Designing a minibinder for a DUF5018 domain-containing protein

The target is a DUF5018 domain-containing protein from Sphingobacteriaceae.

Target sequence: MKKIILLLLVCATLTYSCNKDAEIYPATNSSLAKISSFRLVTETGQNAAANVTIDAEKGTITVKANTGISLGRLFPSATVSEGAIVEPALGTYTDFSKPVVYTVIAGNRQDKKTWTVKVN

Starting binder sequence: SAESRAEYFRRFLRQNFGRQFARLEEMSDEEFREFKANIRMFLRQNGLEFPADEDVDREEFRKEYEAFMEELRRREQ

Every structure and binding outcome here comes from computation, not from experiment.

The first candidate pairs Asn16His with Glu34Gly. Asn16, in the binder's first helix, rests against target Ser77 and Leu90 and hydrogen-bonds to the Ala78 backbone. Glu34, in its third helix, forms a salt bridge with target Arg73. Judge this variant: does predicted binding drop? Yes, it drops, and the starting design remains the incumbent. No reliable bound arrangement emerges, and neither swap can be blamed alone.

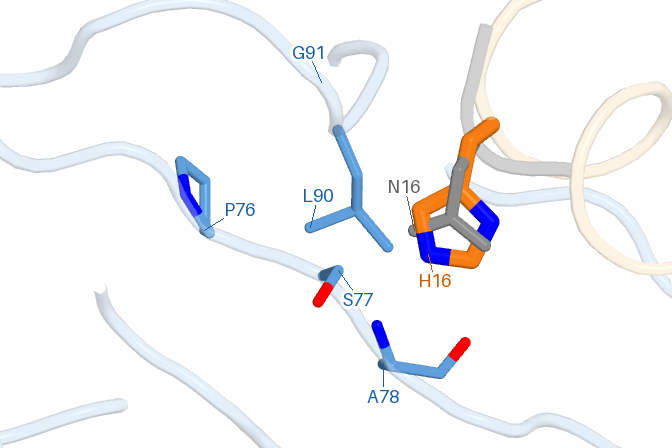
Asn16His near target Ser77, Ala78 and Leu90, with the old side chain gray, the new one orange and target residues blue. Dashes in these pictures mark polar contacts in a single prediction; the text follows the consensus of the predictions, so the two can differ.

In the binder's third helix, Met41 touches target Val41 and Gly45, while Gln45 hydrogen-bonds to target Arg39. Do Met41Gln and Gln45Ile reduce affinity? No, predicted affinity increases, and this becomes the incumbent. Gln41 meets target Phe75 and hydrogen-bonds to Tyr93 and the Thr42 backbone, while Ile45 lies against target Val41 and Phe75. The pair probably matches this patch's polar and nonpolar groups better, though the credit cannot be divided.

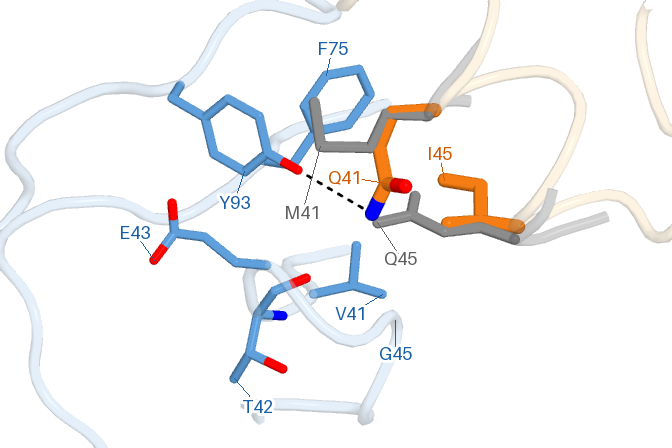
Met41Gln and Gln45Ile near target Val41, Thr42, Phe75 and Tyr93, with the old binder overlaid on the new pose.

Binder Phe12, in the first helix, contacts target Ser77 and Ala78, and Ile45 covers target Val41 and Phe75. Will Phe12Tyr with Ile45Val let the binder engage more strongly? No, less strongly, the model predicts. Tyr12 adds a hydrogen bond to target Ser77, but Val45 only grazes target Arg39 and Gly45. The lost hydrophobic packing may outweigh the new bond.

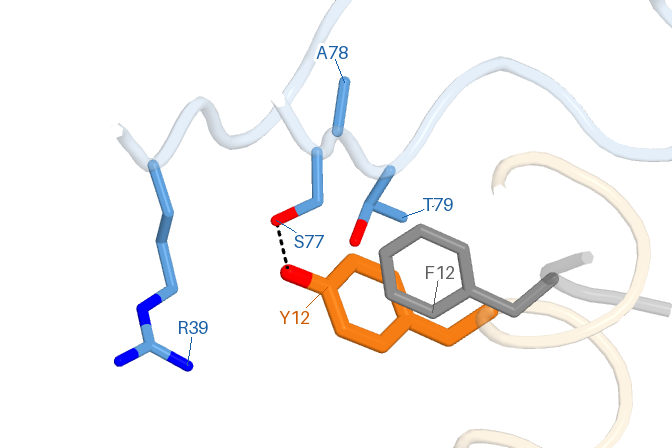
Phe12Tyr beside target Ser77, Ala78 and Thr79.

Leu13, also in the binder's first helix, has no lasting target contact. Does Leu13Ile hurt binding? No, it is predicted to help, and the swap joins the incumbent. Ile13 finds no steady partner either, and contacts with target Ser77 and Asp21 disappear elsewhere, so the interface does not explain the gain.

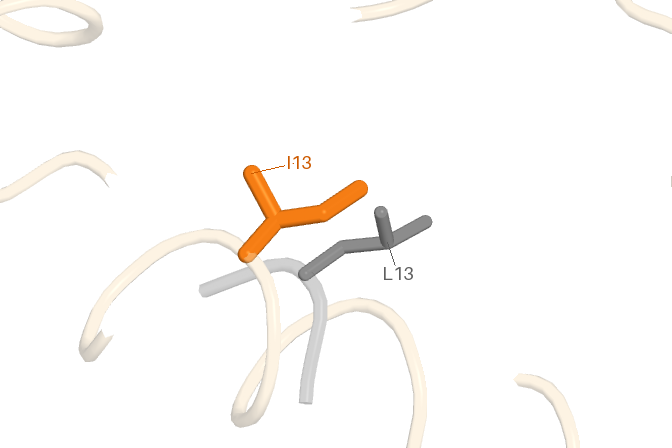
Leu13Ile, with no target residue near enough to draw.

Binder Phe17 ends the first helix, against target Gly91. What would you expect Phe17Leu to do to binding? Weaken it greatly, according to the prediction. Leu17 still reaches Gly91, but binder Gln15 loses hydrogen bonds to target Ala84 and Val86. The ring may help seat this stretch of helix in a way leucine cannot.

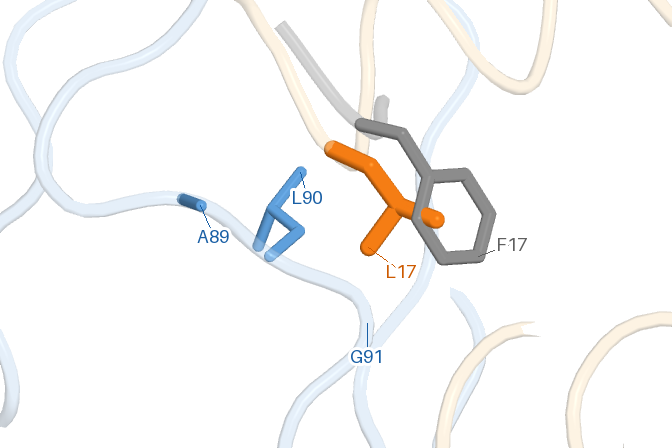
Phe17Leu beside target Ala89, Leu90 and Gly91.

That first-helix Gln15 touches target Val80 and Ala84, hydrogen-bonds to the Ser81 and Ala84 backbones, and pairs its own backbone with that of Val86. Judge Gln15Leu: does binding drop? No, predicted binding holds about steady, and the incumbent stays. In a shifted pose, Leu15 packs against target Ile85 and Val86, and its backbone bonds to Tyr25. These contacts, with others gained by binder Arg11, may offset the lost bonds.

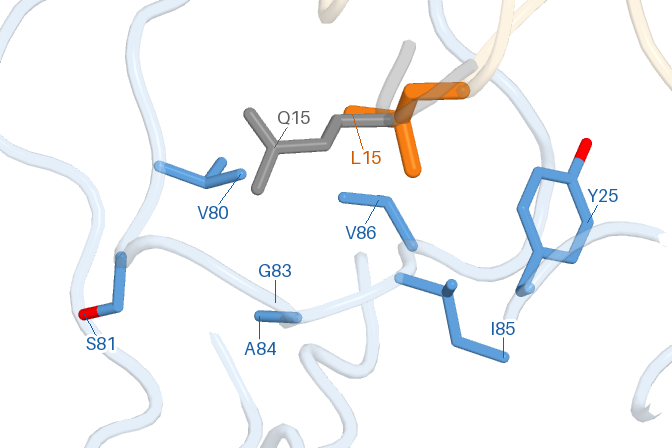
Gln15Leu among target Tyr25, Val80, Ala84, Ile85 and Val86.

In the incumbent, Phe12 only brushes target Ser77, Ala78 and Thr79. Does Phe12Val reduce affinity? Yes, predicted affinity falls sharply. Val12 still skims Ala78 and Thr79, but the binder moves and loses backbone hydrogen bonds to target Val86 and Leu90. Even a lightly touching ring may supply bulk that positions the helix.

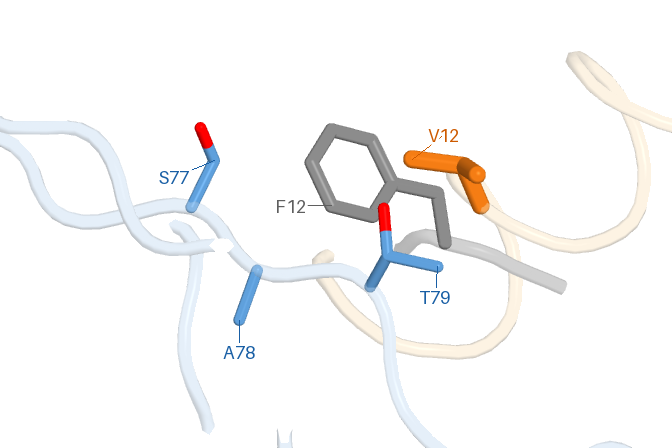
Phe12Val beside target Ser77, Ala78 and Thr79.

Return to binder Ile45, lying on target Val41 and Phe75. Will Ile45Ala let the binder engage more strongly? No, far less strongly in the model. Ala45 keeps no stable contact, the pose shifts, and the backbone bonds to target Val86 and Leu90 break. A methyl group is probably too short to anchor the third helix on this hydrophobic patch.

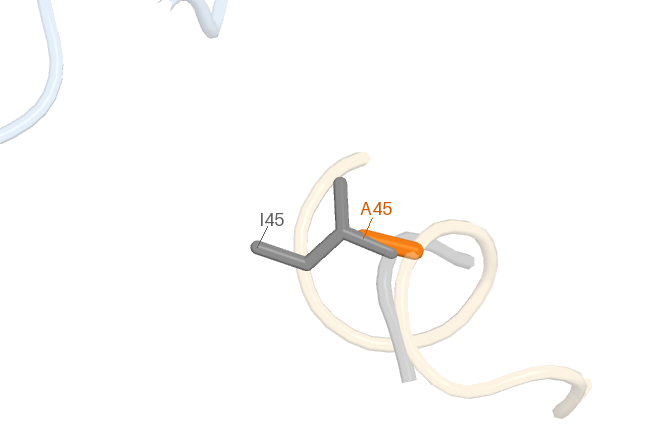
Ile45Ala, with the old binder overlaid on the new pose and no target residue near enough to draw.

Binder Arg11, in the first helix, has no steady partner, and Ala22, in the second, just grazes target Ile24. Do Arg11Glu and Ala22Tyr hurt binding? No, predicted binding is essentially unchanged, and neither is kept. Tyr22 settles against target Ile24 and Tyr25, while Glu11 brushes target Gly83. The added packing may be worth little, or the swaps may cancel.

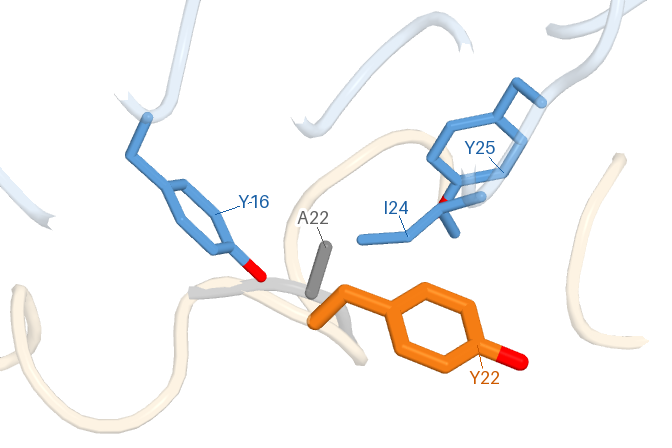
Ala22Tyr near target Tyr16, Ile24 and Tyr25, with the old binder overlaid on the new pose.

Phe42, in the binder's third helix, presses against target Phe75 and Ser77. What should Phe42Trp do to binding, if anything? The prediction is that it weakens it. Trp42 retains the contact with Phe75 but loses Ser77, and its larger ring system may fit this space poorly.

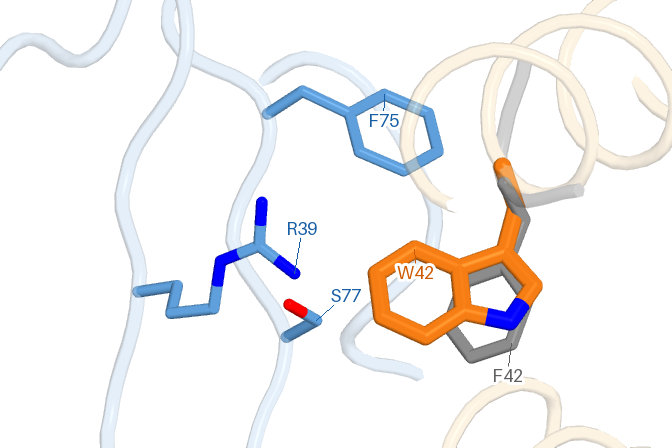
Phe42Trp beside target Arg39, Phe75 and Ser77.

Consider binder Gln15 again, with its hydrogen bonds to the target backbone at Ser81, Ala84 and Val86. Judge Gln15Phe: does binding drop? Yes, predicted binding drops steeply. Phe15 touches target Tyr25, Val80 and Gly83 in a shifted pose, without those bonds. Since leucine is tolerated, the likely trouble is a bulky, rigid ring that cannot compensate as leucine does.

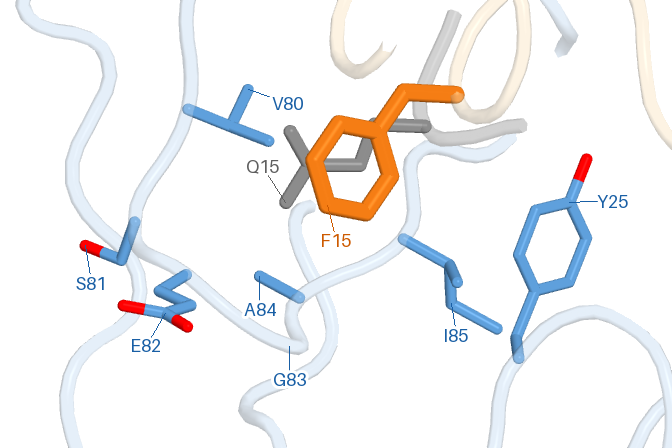
Gln15Phe among target Tyr25, Val80, Ser81, Gly83 and Ala84.

The next candidate, Ile45Asp, puts a charge where the binder meets target Val41 and Phe75. Does it reduce affinity? Yes, computed affinity decreases. The pose shifts, and Asp45 forms a salt bridge with target Arg39. That may partly repay the lost hydrophobic packing, since the decline is milder than with alanine.

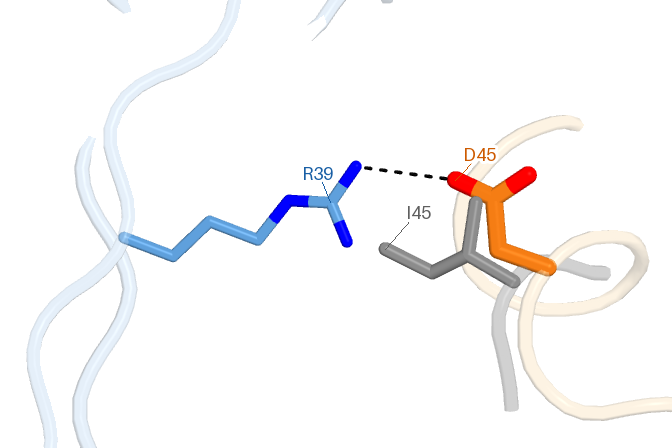
Ile45Asp beside target Arg39, with the old binder overlaid on the new pose.

Binder Phe17 lays its ring on target Gly91. Will Phe17Asp let the binder engage more strongly? No, it is expected to engage far less strongly. The binder shifts, and Asp17 hardly reaches target Ala89, Leu90 and Gly91. Together with the leucine result, this suggests that the loop prefers a broad aromatic surface.

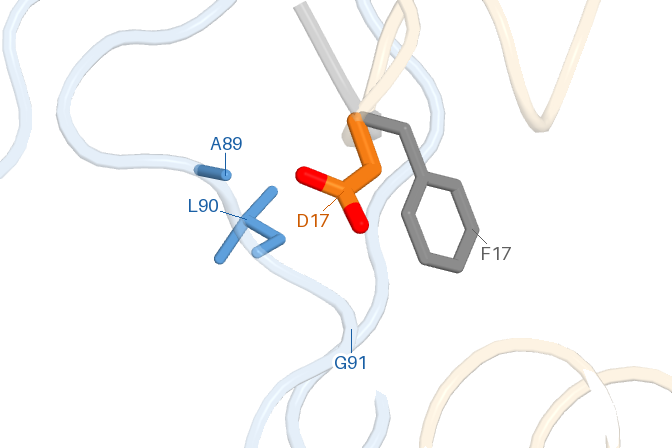
Phe17Asp beside target Ala89, Leu90 and Gly91.

The incumbent's Arg11 still lacks a steady target contact. Does Arg11Leu hurt binding? Yes, it hurts predicted binding badly. Leu11 finds no partner, the pose moves, and binder Gln15 exchanges its bonds to target Ser81, Ala84 and Val86 for a bond to Val80. Glutamate is tolerated here alongside Ala22Tyr, so polarity may matter, though direct contacts offer no explanation.

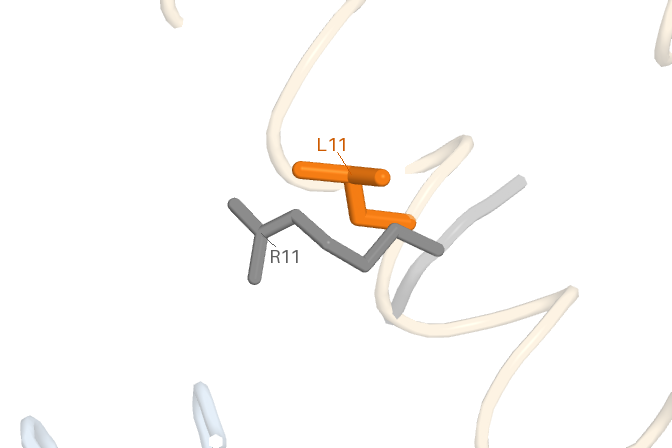
Arg11Leu, with the old binder overlaid on the new pose and no target residue near enough to draw.

Arg19, in the binder's second helix, forms a salt bridge with target Glu87, and Asn46, in its third, brushes target Arg39. What would you expect from Arg19Ile with Asn46Gln? Much weaker binding, the model says. Ile19 rests on target Asp21 and Tyr25, while Gln46 holds no contact. Losing the charge pair is a plausible cause, but neither swap is tested alone.

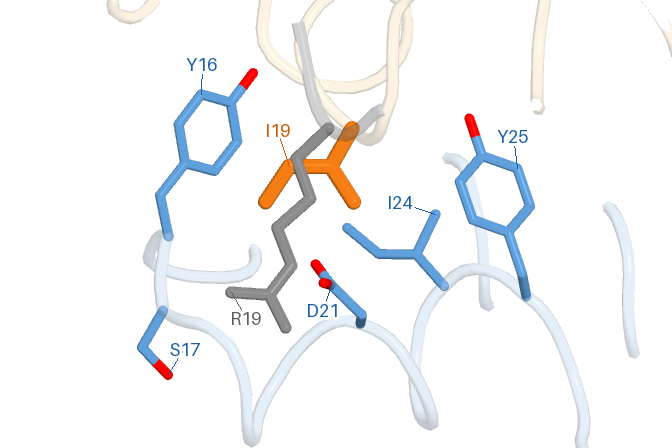
Arg19Ile near target Asp21, Ile24 and Tyr25, with the old binder overlaid on the new pose.

Take binder Phe42 again, against target Phe75 and Ser77. Judge Phe42Leu: does binding drop? No, predicted binding climbs greatly, and this becomes the incumbent. Leu42 keeps only Phe75, while binder Asn16 gains a backbone bond to target Gly91. Tryptophan produces both changes too, so they cannot explain the gain by themselves. Perhaps the smaller side chain lets the surfaces settle together more comfortably.

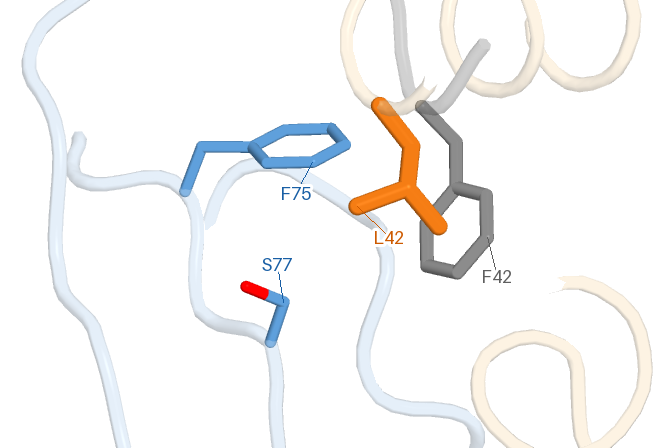
Phe42Leu beside target Phe75 and Ser77.

Neither Glu7, in the binder's first helix, nor Leu48, in a binder loop, steadily touches the target. Do Glu7Arg and Leu48Val reduce affinity? Yes, predicted affinity decreases greatly. The new residues make no lasting contact either, yet the pose shifts and binder Gln15 loses its bond to target Ala84. The effect appears indirect and cannot be assigned to either swap.

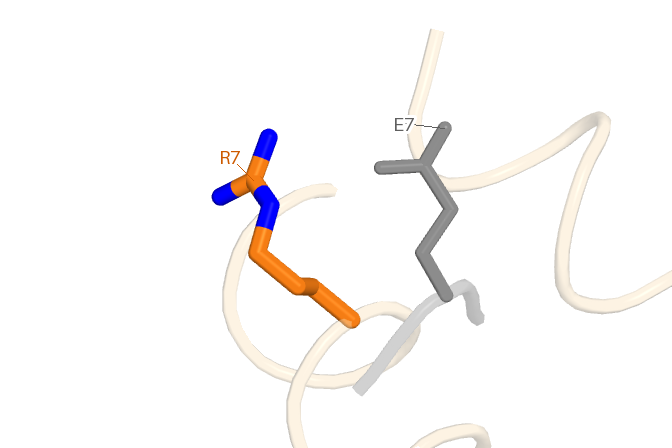
Glu7Arg, with no target residue near enough to draw.

The best design overall carries Leu13Ile, Met41Gln, Phe42Leu and Gln45Ile. It is predicted to bind far better than the start, with a confidently modelled interface.

Final binder sequence: SAESRAEYFRRFIRQNFGRQFARLEEMSDEEFREFKANIRQLLRINGLEFPADEDVDREEFRKEYEAFMEELRRREQ

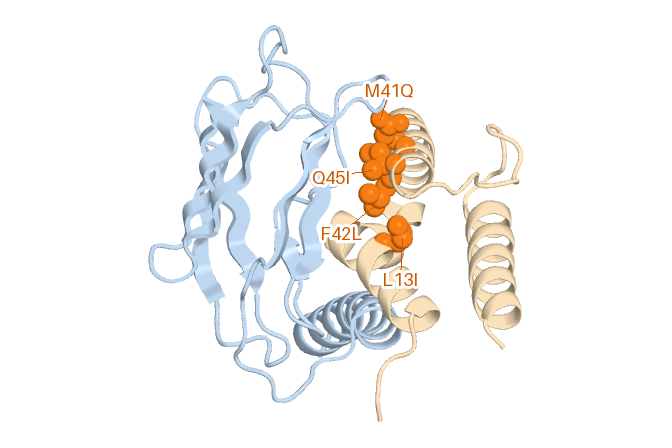
The final complex, with the target pale blue, the binder pale orange and side chains that differ from the start as orange spheres.

So what does this target want from a binder? Around target Val41 and Phe75, the predictions favor carefully sized aliphatic side chains: isoleucine at binder position 45, and leucine over an aromatic ring at 42. Beside them, binder Gln41 offers hydrogen bonds to target Thr42 and Tyr93, as binder Asn38 does to target Gly91 and Thr92.

Along the binder's first helix, the predictions favor phenylalanine at 12 and 17 and isoleucine at 13, with Gln15 and Asn16 bonding to the target's backbone, although leucine serves about as well at 15. They also lean toward keeping binder Arg19, whose positive charge pairs with target Asp21 and Glu87 in the final model.

They disfavor a small or charged side chain at binder position 45, phenylalanine at 15, leucine at 11, and removal of the rings at 12 or 17. Positions without steady target contacts deserve care too, since swaps there can move predicted binding in either direction.